# Nanobody replacements at the surface of a PqqD family protein

The target is a PqqD family protein from Bacteroidota. Its binding site combines a strand, the loop that follows it and the neighbouring helices.

Target sequence: MDTTKYFYRNVIFSKSGNQISLIDIHNPDNEKQELVQWFGIVLQLADGQHTVEELFNLLSHKYKGTPPANLKKTIHSVVDRLAEANFIMLTEDKTELPYYLSMPYEMLDIAKAKKLLKEDQDKFNKE

Starting nanobody (VHH) sequence: QVQLQESGGGLVQPGGSLRLSCAASGFTFKDSNMSWVRQAPGEGREWVSSIDSIDGFTWYADSVKGRFTIARDNVKNTLYLLMDSLKSDDTAVYYCAKGKTMLLRKDFDYWGQGTQVTVSS

Every structure and effect on binding here is a computed prediction, presumably a reasonable guess, and none is a measurement. Numbering is sequential along each chain, with no antibody scheme applied.

On the target, strand residues Q33 and E34 lead through loop residues L35 and V36 into helical Q37, W38 and F39, with L22, R81 and F87 nearby. The binder meets this surface with CDR2 (positions 52 to 59) and CDR3 (positions 102 to 106). Each round makes one or more replacements in the baseline, the best design so far, and is compared with it.

## CDR3 along the target strand

Round 1 is L104F. Following this replacement, the nanobody is predicted to bind more strongly. Leucine rests against target Q33 and L35, and phenylalanine keeps both while reaching target L22 and F87. The larger ring probably covers this hydrophobic patch more fully, outweighing the packing that binder R105 loses with target Q19, L35 and V36. L104F enters the baseline.

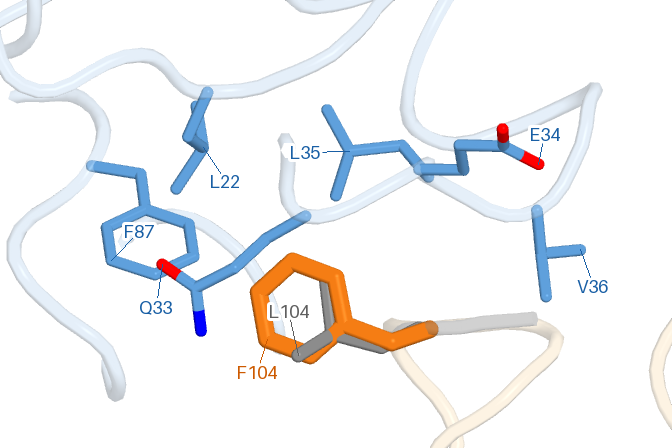
L104F beside target L22, Q33, L35 and F87, with the old side chain gray, the new one orange and target residues blue. The close-ups each come from a single predicted structure, whose polar contacts are dashed; the text counts only contacts that most of the models share.

Round 2 is F104Q/K106L. For this variant, predicted affinity falls far below the baseline. The pair removes both the ring on the hydrophobic patch and the lysine's salt bridge to target E34, and the variant cannot be placed reliably. Either loss could matter, and the baseline stands.

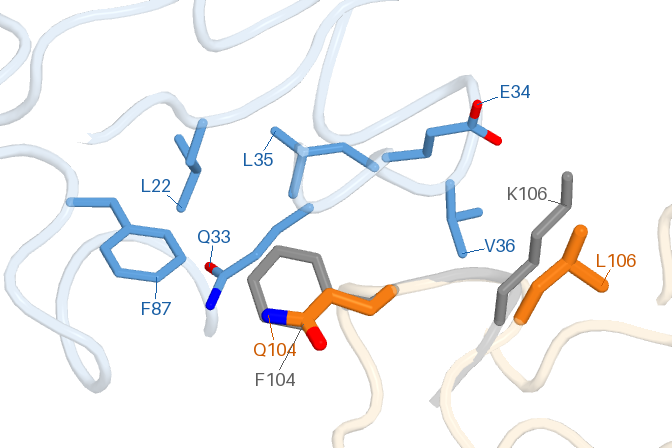
F104Q/K106L with target L22, Q33, E34, L35 and F87.

## The helical face around target W38 and F39

Round 3, D55Q/M102I, pushes predicted binding sharply downward. In the baseline, binder D55 hydrogen-bonds to target W38, while binder M102 lies against target F39 and R81. A longer, neutral glutamine might disturb the hydrogen bond, and branched isoleucine might fit less easily than flexible methionine. With no dependable structure, both remain guesses.

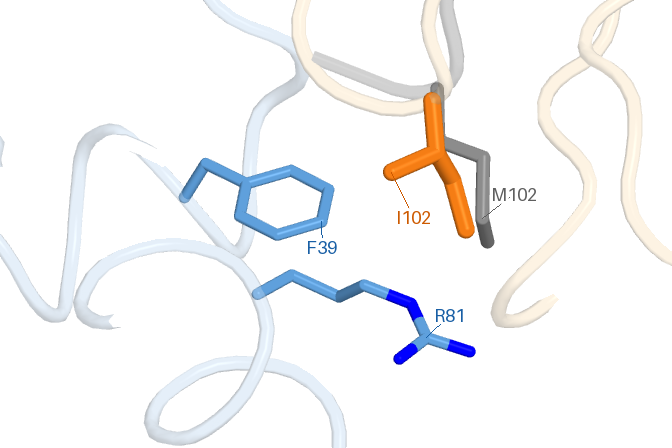
M102I with target F39 and R81.

Round 4, D55I/M102Y, is modelled as strongly affinity-reducing. Isoleucine's side chain cannot accept the hydrogen bond from target W38, and tyrosine brings a rigid ring to the space by target F39 and R81. Again no convincing complex emerges. Since both positions change together, neither can take the blame, and the baseline keeps D55 and M102.

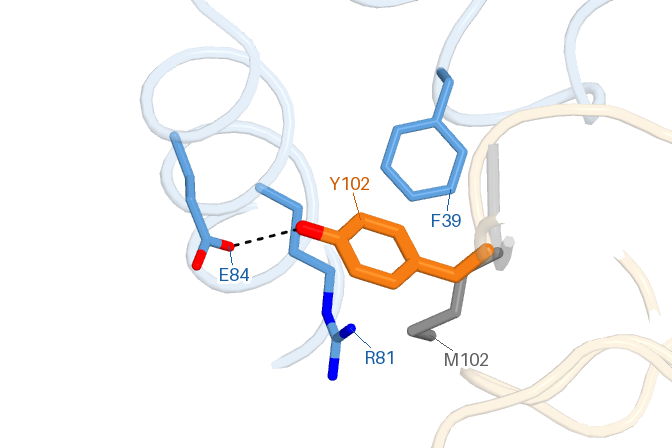
M102Y with target F39, R81 and E84.

## CDR1 and CDR2 around target V36

Round 5 makes N33Y in CDR1, after which the nanobody is expected to bind far more weakly. Binder N33 only grazes target V36, yet the tyrosine variant has no trustworthy placement. So slight a contact does not explain so large a loss.

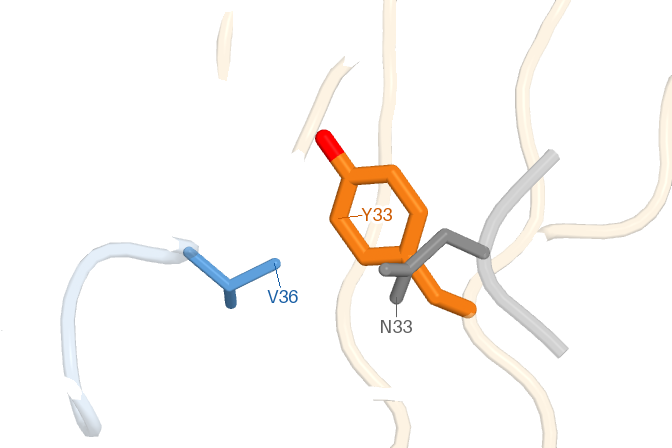
Binder N33Y beside target V36.

Round 6 is D52E, for which computed affinity stays about level. Aspartate sits against target V36. Glutamate, one methylene longer, keeps that contact and adds a hydrogen bond to the backbone of target Q37. The cost of ordering and desolvating the longer side chain may cancel the gain. The baseline retains D52.

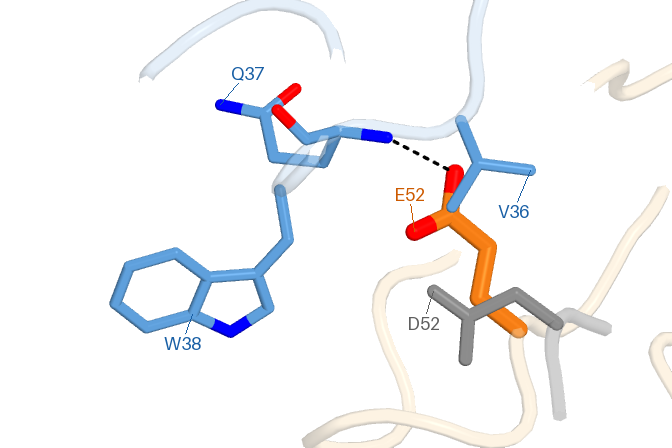
D52E with target V36, Q37 and W38.

In round 7, N33G drives predicted binding steeply down. The faint contact with target V36 again explains little, and the bound arrangement becomes uncertain. Since both enlarging and removing this side chain are costly, binder N33 may support the shape of the nanobody's own loops. It stays in the baseline.

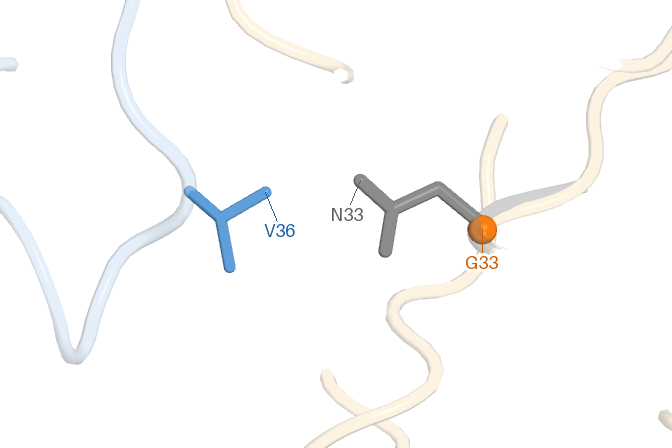
Binder N33G near target V36, with the variant laid onto the earlier design's pose.

## CDR3 between target E34 and R81

Round 8, F104N/R105P, counts as strongly affinity-reducing in the prediction. Binder R105 makes a backbone-to-backbone hydrogen bond with target E34. Proline lacks an amide hydrogen and restricts the backbone, so it could break this pairing, while asparagine gives up the ring at binder position 104. No reliable structure is available to check either idea, and the pair is dropped.

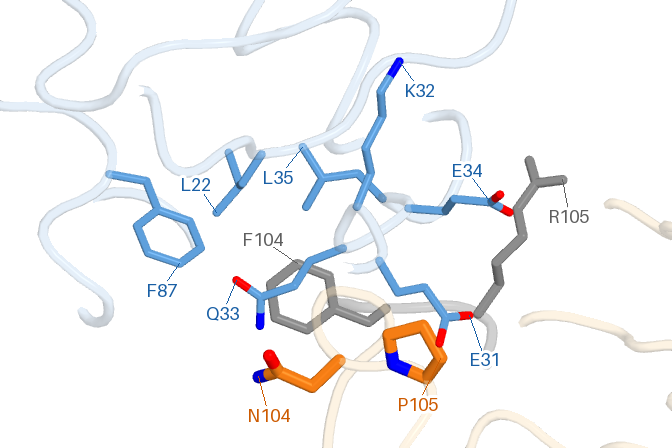
F104N/R105P laid onto the earlier design's pose, with target L22, Q33, E34, L35 and F87.

Round 9 is M102Q/R105V. Following these replacements, predicted binding is stronger. Binder Q102 stays against target F39 and forms a hydrogen bond to target R81, where methionine only packed. Binder V105 gives up arginine's hydrogen bond to target Q19, but keeps the backbone pairing with target E34 and adds contact with target V36. Valine favors an extended backbone, which plausibly suits that pairing. The credit cannot be divided, and both replacements are carried forward.

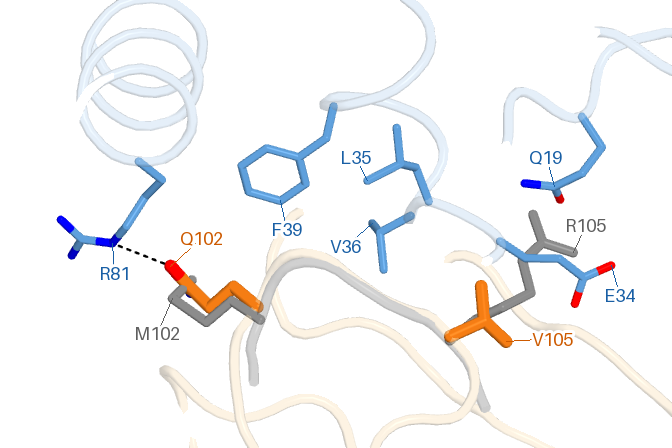
M102Q/R105V with target Q19, E34, V36, F39 and R81.

## Around target V36, Q37 and F39

For the round 10 variant, N33L/D52S, expected affinity drops a long way. Both original binder residues lie by target V36, and the variant's position on the target is unresolved. The result fits the earlier sensitivity of binder N33, although shortening D52 to serine could contribute too. Neither replacement is kept.

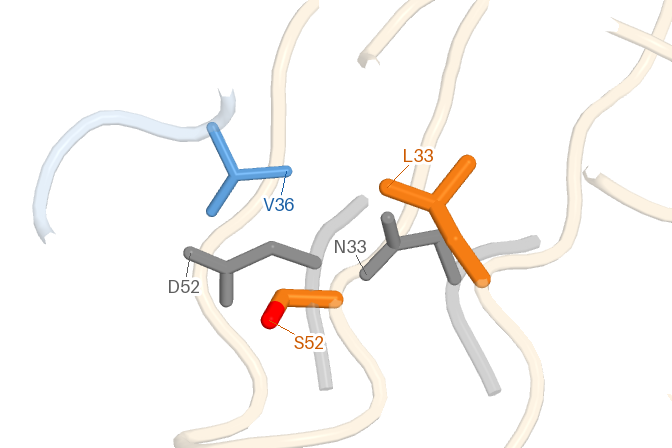
Binder N33L/D52S around target V36.

Round 11, D52W/F57N, sends modelled binding far downward. In the baseline, D52 touches target V36 and F57 leans on target Q37. Tryptophan may be too bulky for a position that accepts aspartate or glutamate, and asparagine removes an aromatic surface. The complex is too uncertain to show which matters, so the cause stays open and the baseline is unchanged.

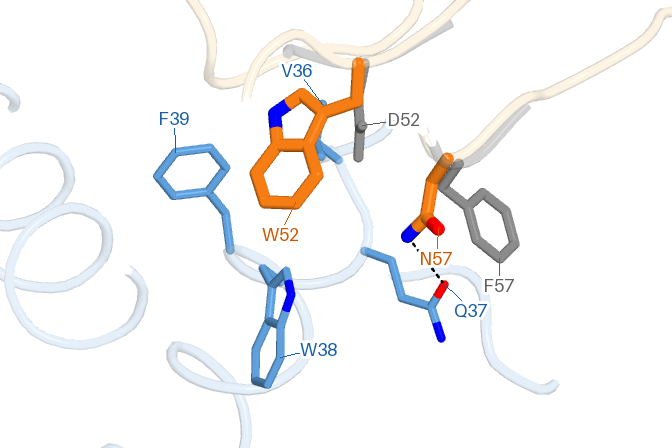
D52W/F57N with target V36, Q37, W38 and F39.

Round 12, F57N/L103M, is predicted to be affinity-enhancing. Binder N57 hydrogen-bonds to target Q37 in place of the ring's packing. Binder M103 preserves the backbone hydrogen bond to target V36 and the contacts with target F39 and F87, while trading target R81 for A85. Binder K106 also gains a salt bridge to target E31. Both replacements join the baseline. Because F57N is acceptable here, D52W becomes the likelier cause of the loss in round 11.

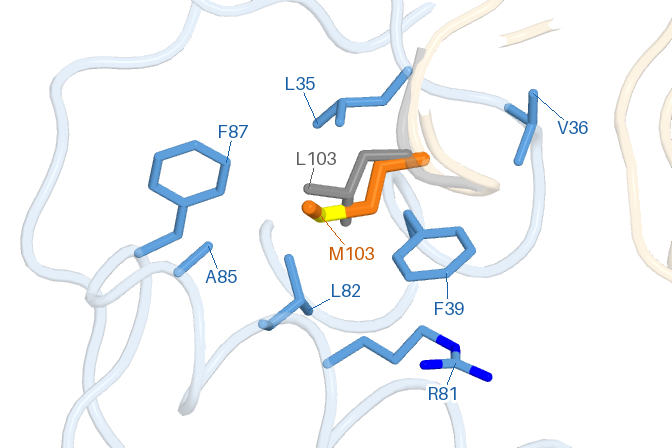
L103M with target V36, F39, R81, A85 and F87.

Round 13 is I54F/N57F, following which the nanobody is predicted to bind about as strongly as before. Binder I54 touches target F39, whereas F54 also reaches target V36, W38 and T74, and binder D55 gains packing against W38. Meanwhile, binder position 57 exchanges its hydrogen bond to target Q37 for ring contact. The changes may offset one another, or each may matter little. A broader contact surface does not guarantee a gain, and the pair is set aside.

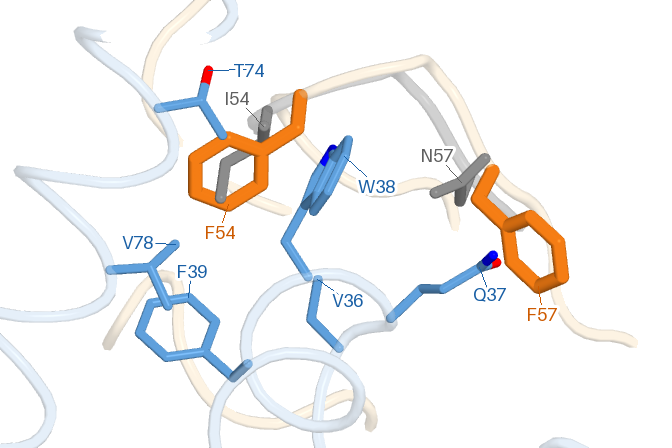
I54F/N57F with target V36, Q37, W38, F39 and T74.

## The hydrophobic patch at target F87 and its rim

Round 14 is M103Y/F104M. For this variant, predicted affinity holds roughly level. Binder Y103 keeps methionine's contacts, including the backbone bond to target V36, and adds target L35. Binder M104 reaches the same target residues as phenylalanine: L22, Q33, L35 and F87. This suggests that the patch needs sizeable nonpolar surfaces more than a particular ring. The baseline does not change.

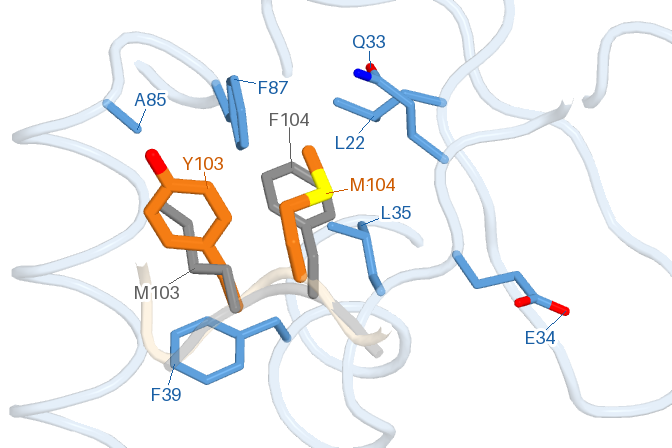
M103Y/F104M with target L22, Q33, L35, F39, A85 and F87.

Round 15, W59V/M103I, pushes predicted binding upward. Binder W59 lies against target V36, whereas the smaller V59 only brushes target E34. Binder I103 retains the backbone bond to target V36 and the packing with target F39 and F87, and it touches target R81 instead of A85. Elsewhere, binder N57 goes from hydrogen bonding to packing with target Q37, and binder Q102 loses its hydrogen bond to target R81.

These contacts do not readily explain the gain. Isoleucine may fit with less loss of flexibility, or removing tryptophan may let the loops settle, but neither replacement is tested alone. Both enter the baseline.

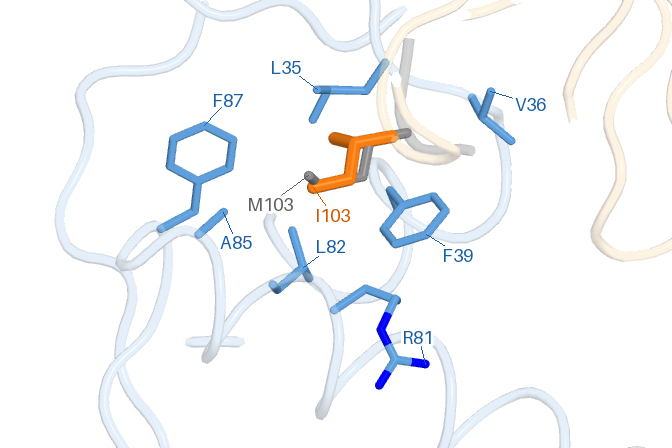
M103I with target V36, F39, R81, A85 and F87.

Round 16, I103Q, is computed to be strongly affinity-reducing. Isoleucine lies among target F39, R81 and F87, and the glutamine variant yields no credible bound structure. Leucine, methionine, tyrosine and isoleucine are all accommodated here, so a polar amide probably makes a poor partner for the target's phenylalanines. The baseline keeps I103.

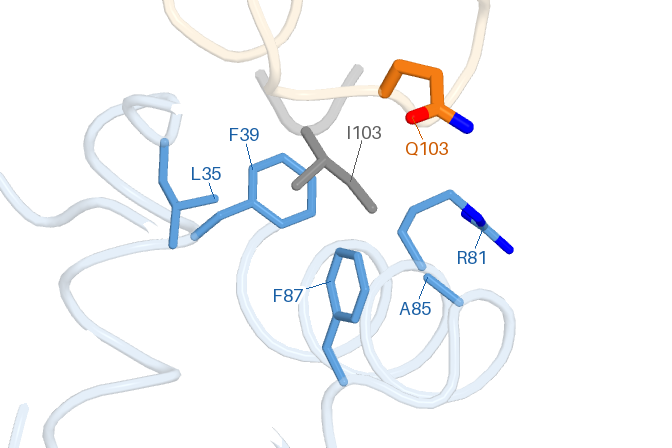
I103Q laid onto the earlier design's pose, with target L35, F39, R81, A85 and F87.

Round 17 is F104Q alone. Following it, predicted binding is much weaker. Glutamine touches and hydrogen-bonds to target Q33, but loses the ring's contacts with target L22, L35 and F87. The new bond apparently cannot repay the lost hydrophobic burial, so F104 stays. This replacement may also have been enough to cause the loss in round 2, leaving the effect of K106L unknown.

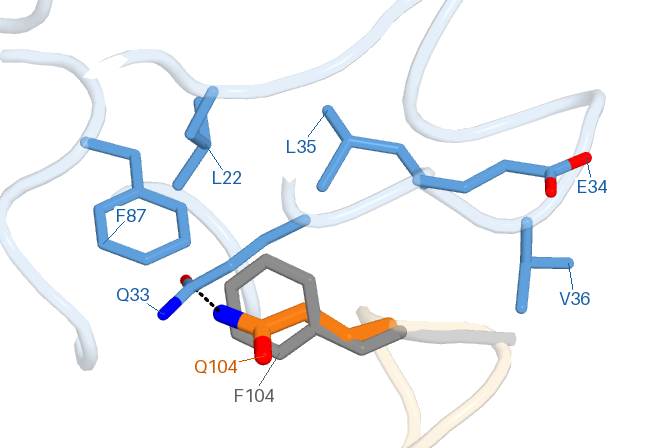
F104Q with target L22, Q33, L35 and F87.

Round 18 is N57F/V105A, for which modelled affinity falls steeply. Binder F57 contacts target Q37, as asparagine does. Binder A105 keeps its backbone bond and packing with target E34 but no longer reaches target V36, and the nanobody shifts on the target. Since F57 is tolerated in earlier designs, suspicion falls on alanine, with its smaller surface and weaker preference for an extended backbone. This round does not isolate it, and neither replacement is kept.

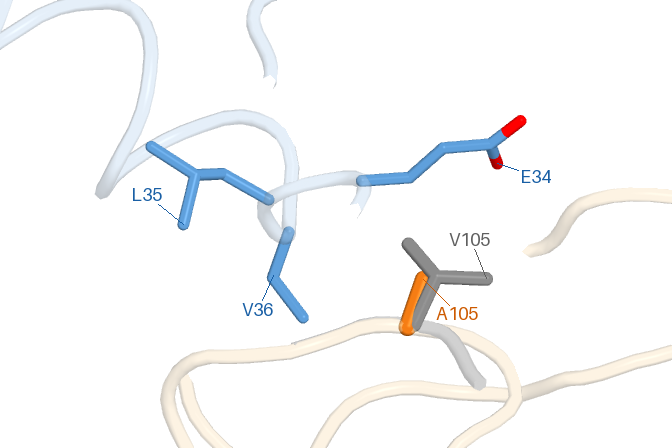
V105A with target E34, L35 and V36.

## The whole interface

The best design overall is the baseline set in round 15. It differs from the start by F57N/W59V/M102Q/L103I/L104F/R105V and is predicted to bind far more strongly, with a confidently modelled interface.

Final nanobody sequence: QVQLQESGGGLVQPGGSLRLSCAASGFTFKDSNMSWVRQAPGEGREWVSSIDSIDGNTVYADSVKGRFTIARDNVKNTLYLLMDSLKSDDTAVYYCAKGKTQIFVKDFDYWGQGTQVTVSS

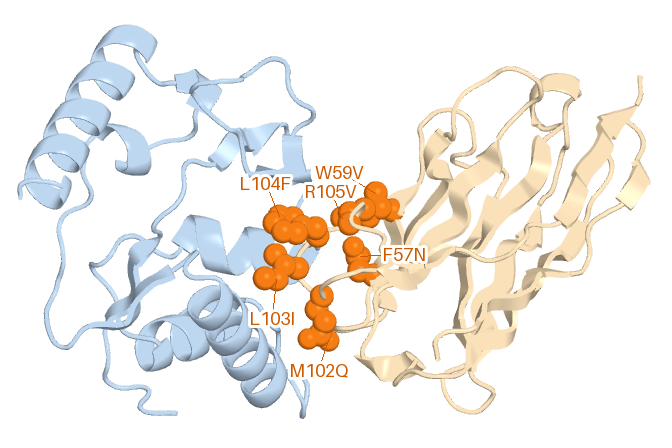
The whole final complex, with the target pale blue, the binder pale orange and the side chains that differ from the start as orange spheres.

The predictions favor a CDR3 that combines backbone pairing with hydrophobic cover. Binder position 103 bonds to the backbone of target V36 and needs a largely nonpolar side chain against target F39 and F87, isoleucine in the best design. Binder position 104 needs a large hydrophobic group, such as phenylalanine, spanning target L22, L35 and F87. Binder position 105 pairs with the backbone of target E34, and valine suits it, accompanied by glutamine at binder position 102 against target F39.

Around that core, the favored binder keeps D52 against target V36, I54 against target W38 and F39, and D55 hydrogen-bonded to W38. Binder position 57 accepts asparagine or phenylalanine beside target Q37, and position 59 does not need tryptophan.

The predictions most clearly disfavor glutamine at binder position 103 or 104, and replacing binder N33 despite its slight contact. On the weaker evidence of paired replacements, they also argue against proline or alanine at binder position 105, tryptophan at 52, and giving up D55 while placing isoleucine or tyrosine at 102. Above all, they favor keeping the target's hydrophobic patch covered, even where a polar side chain would offer an extra hydrogen bond.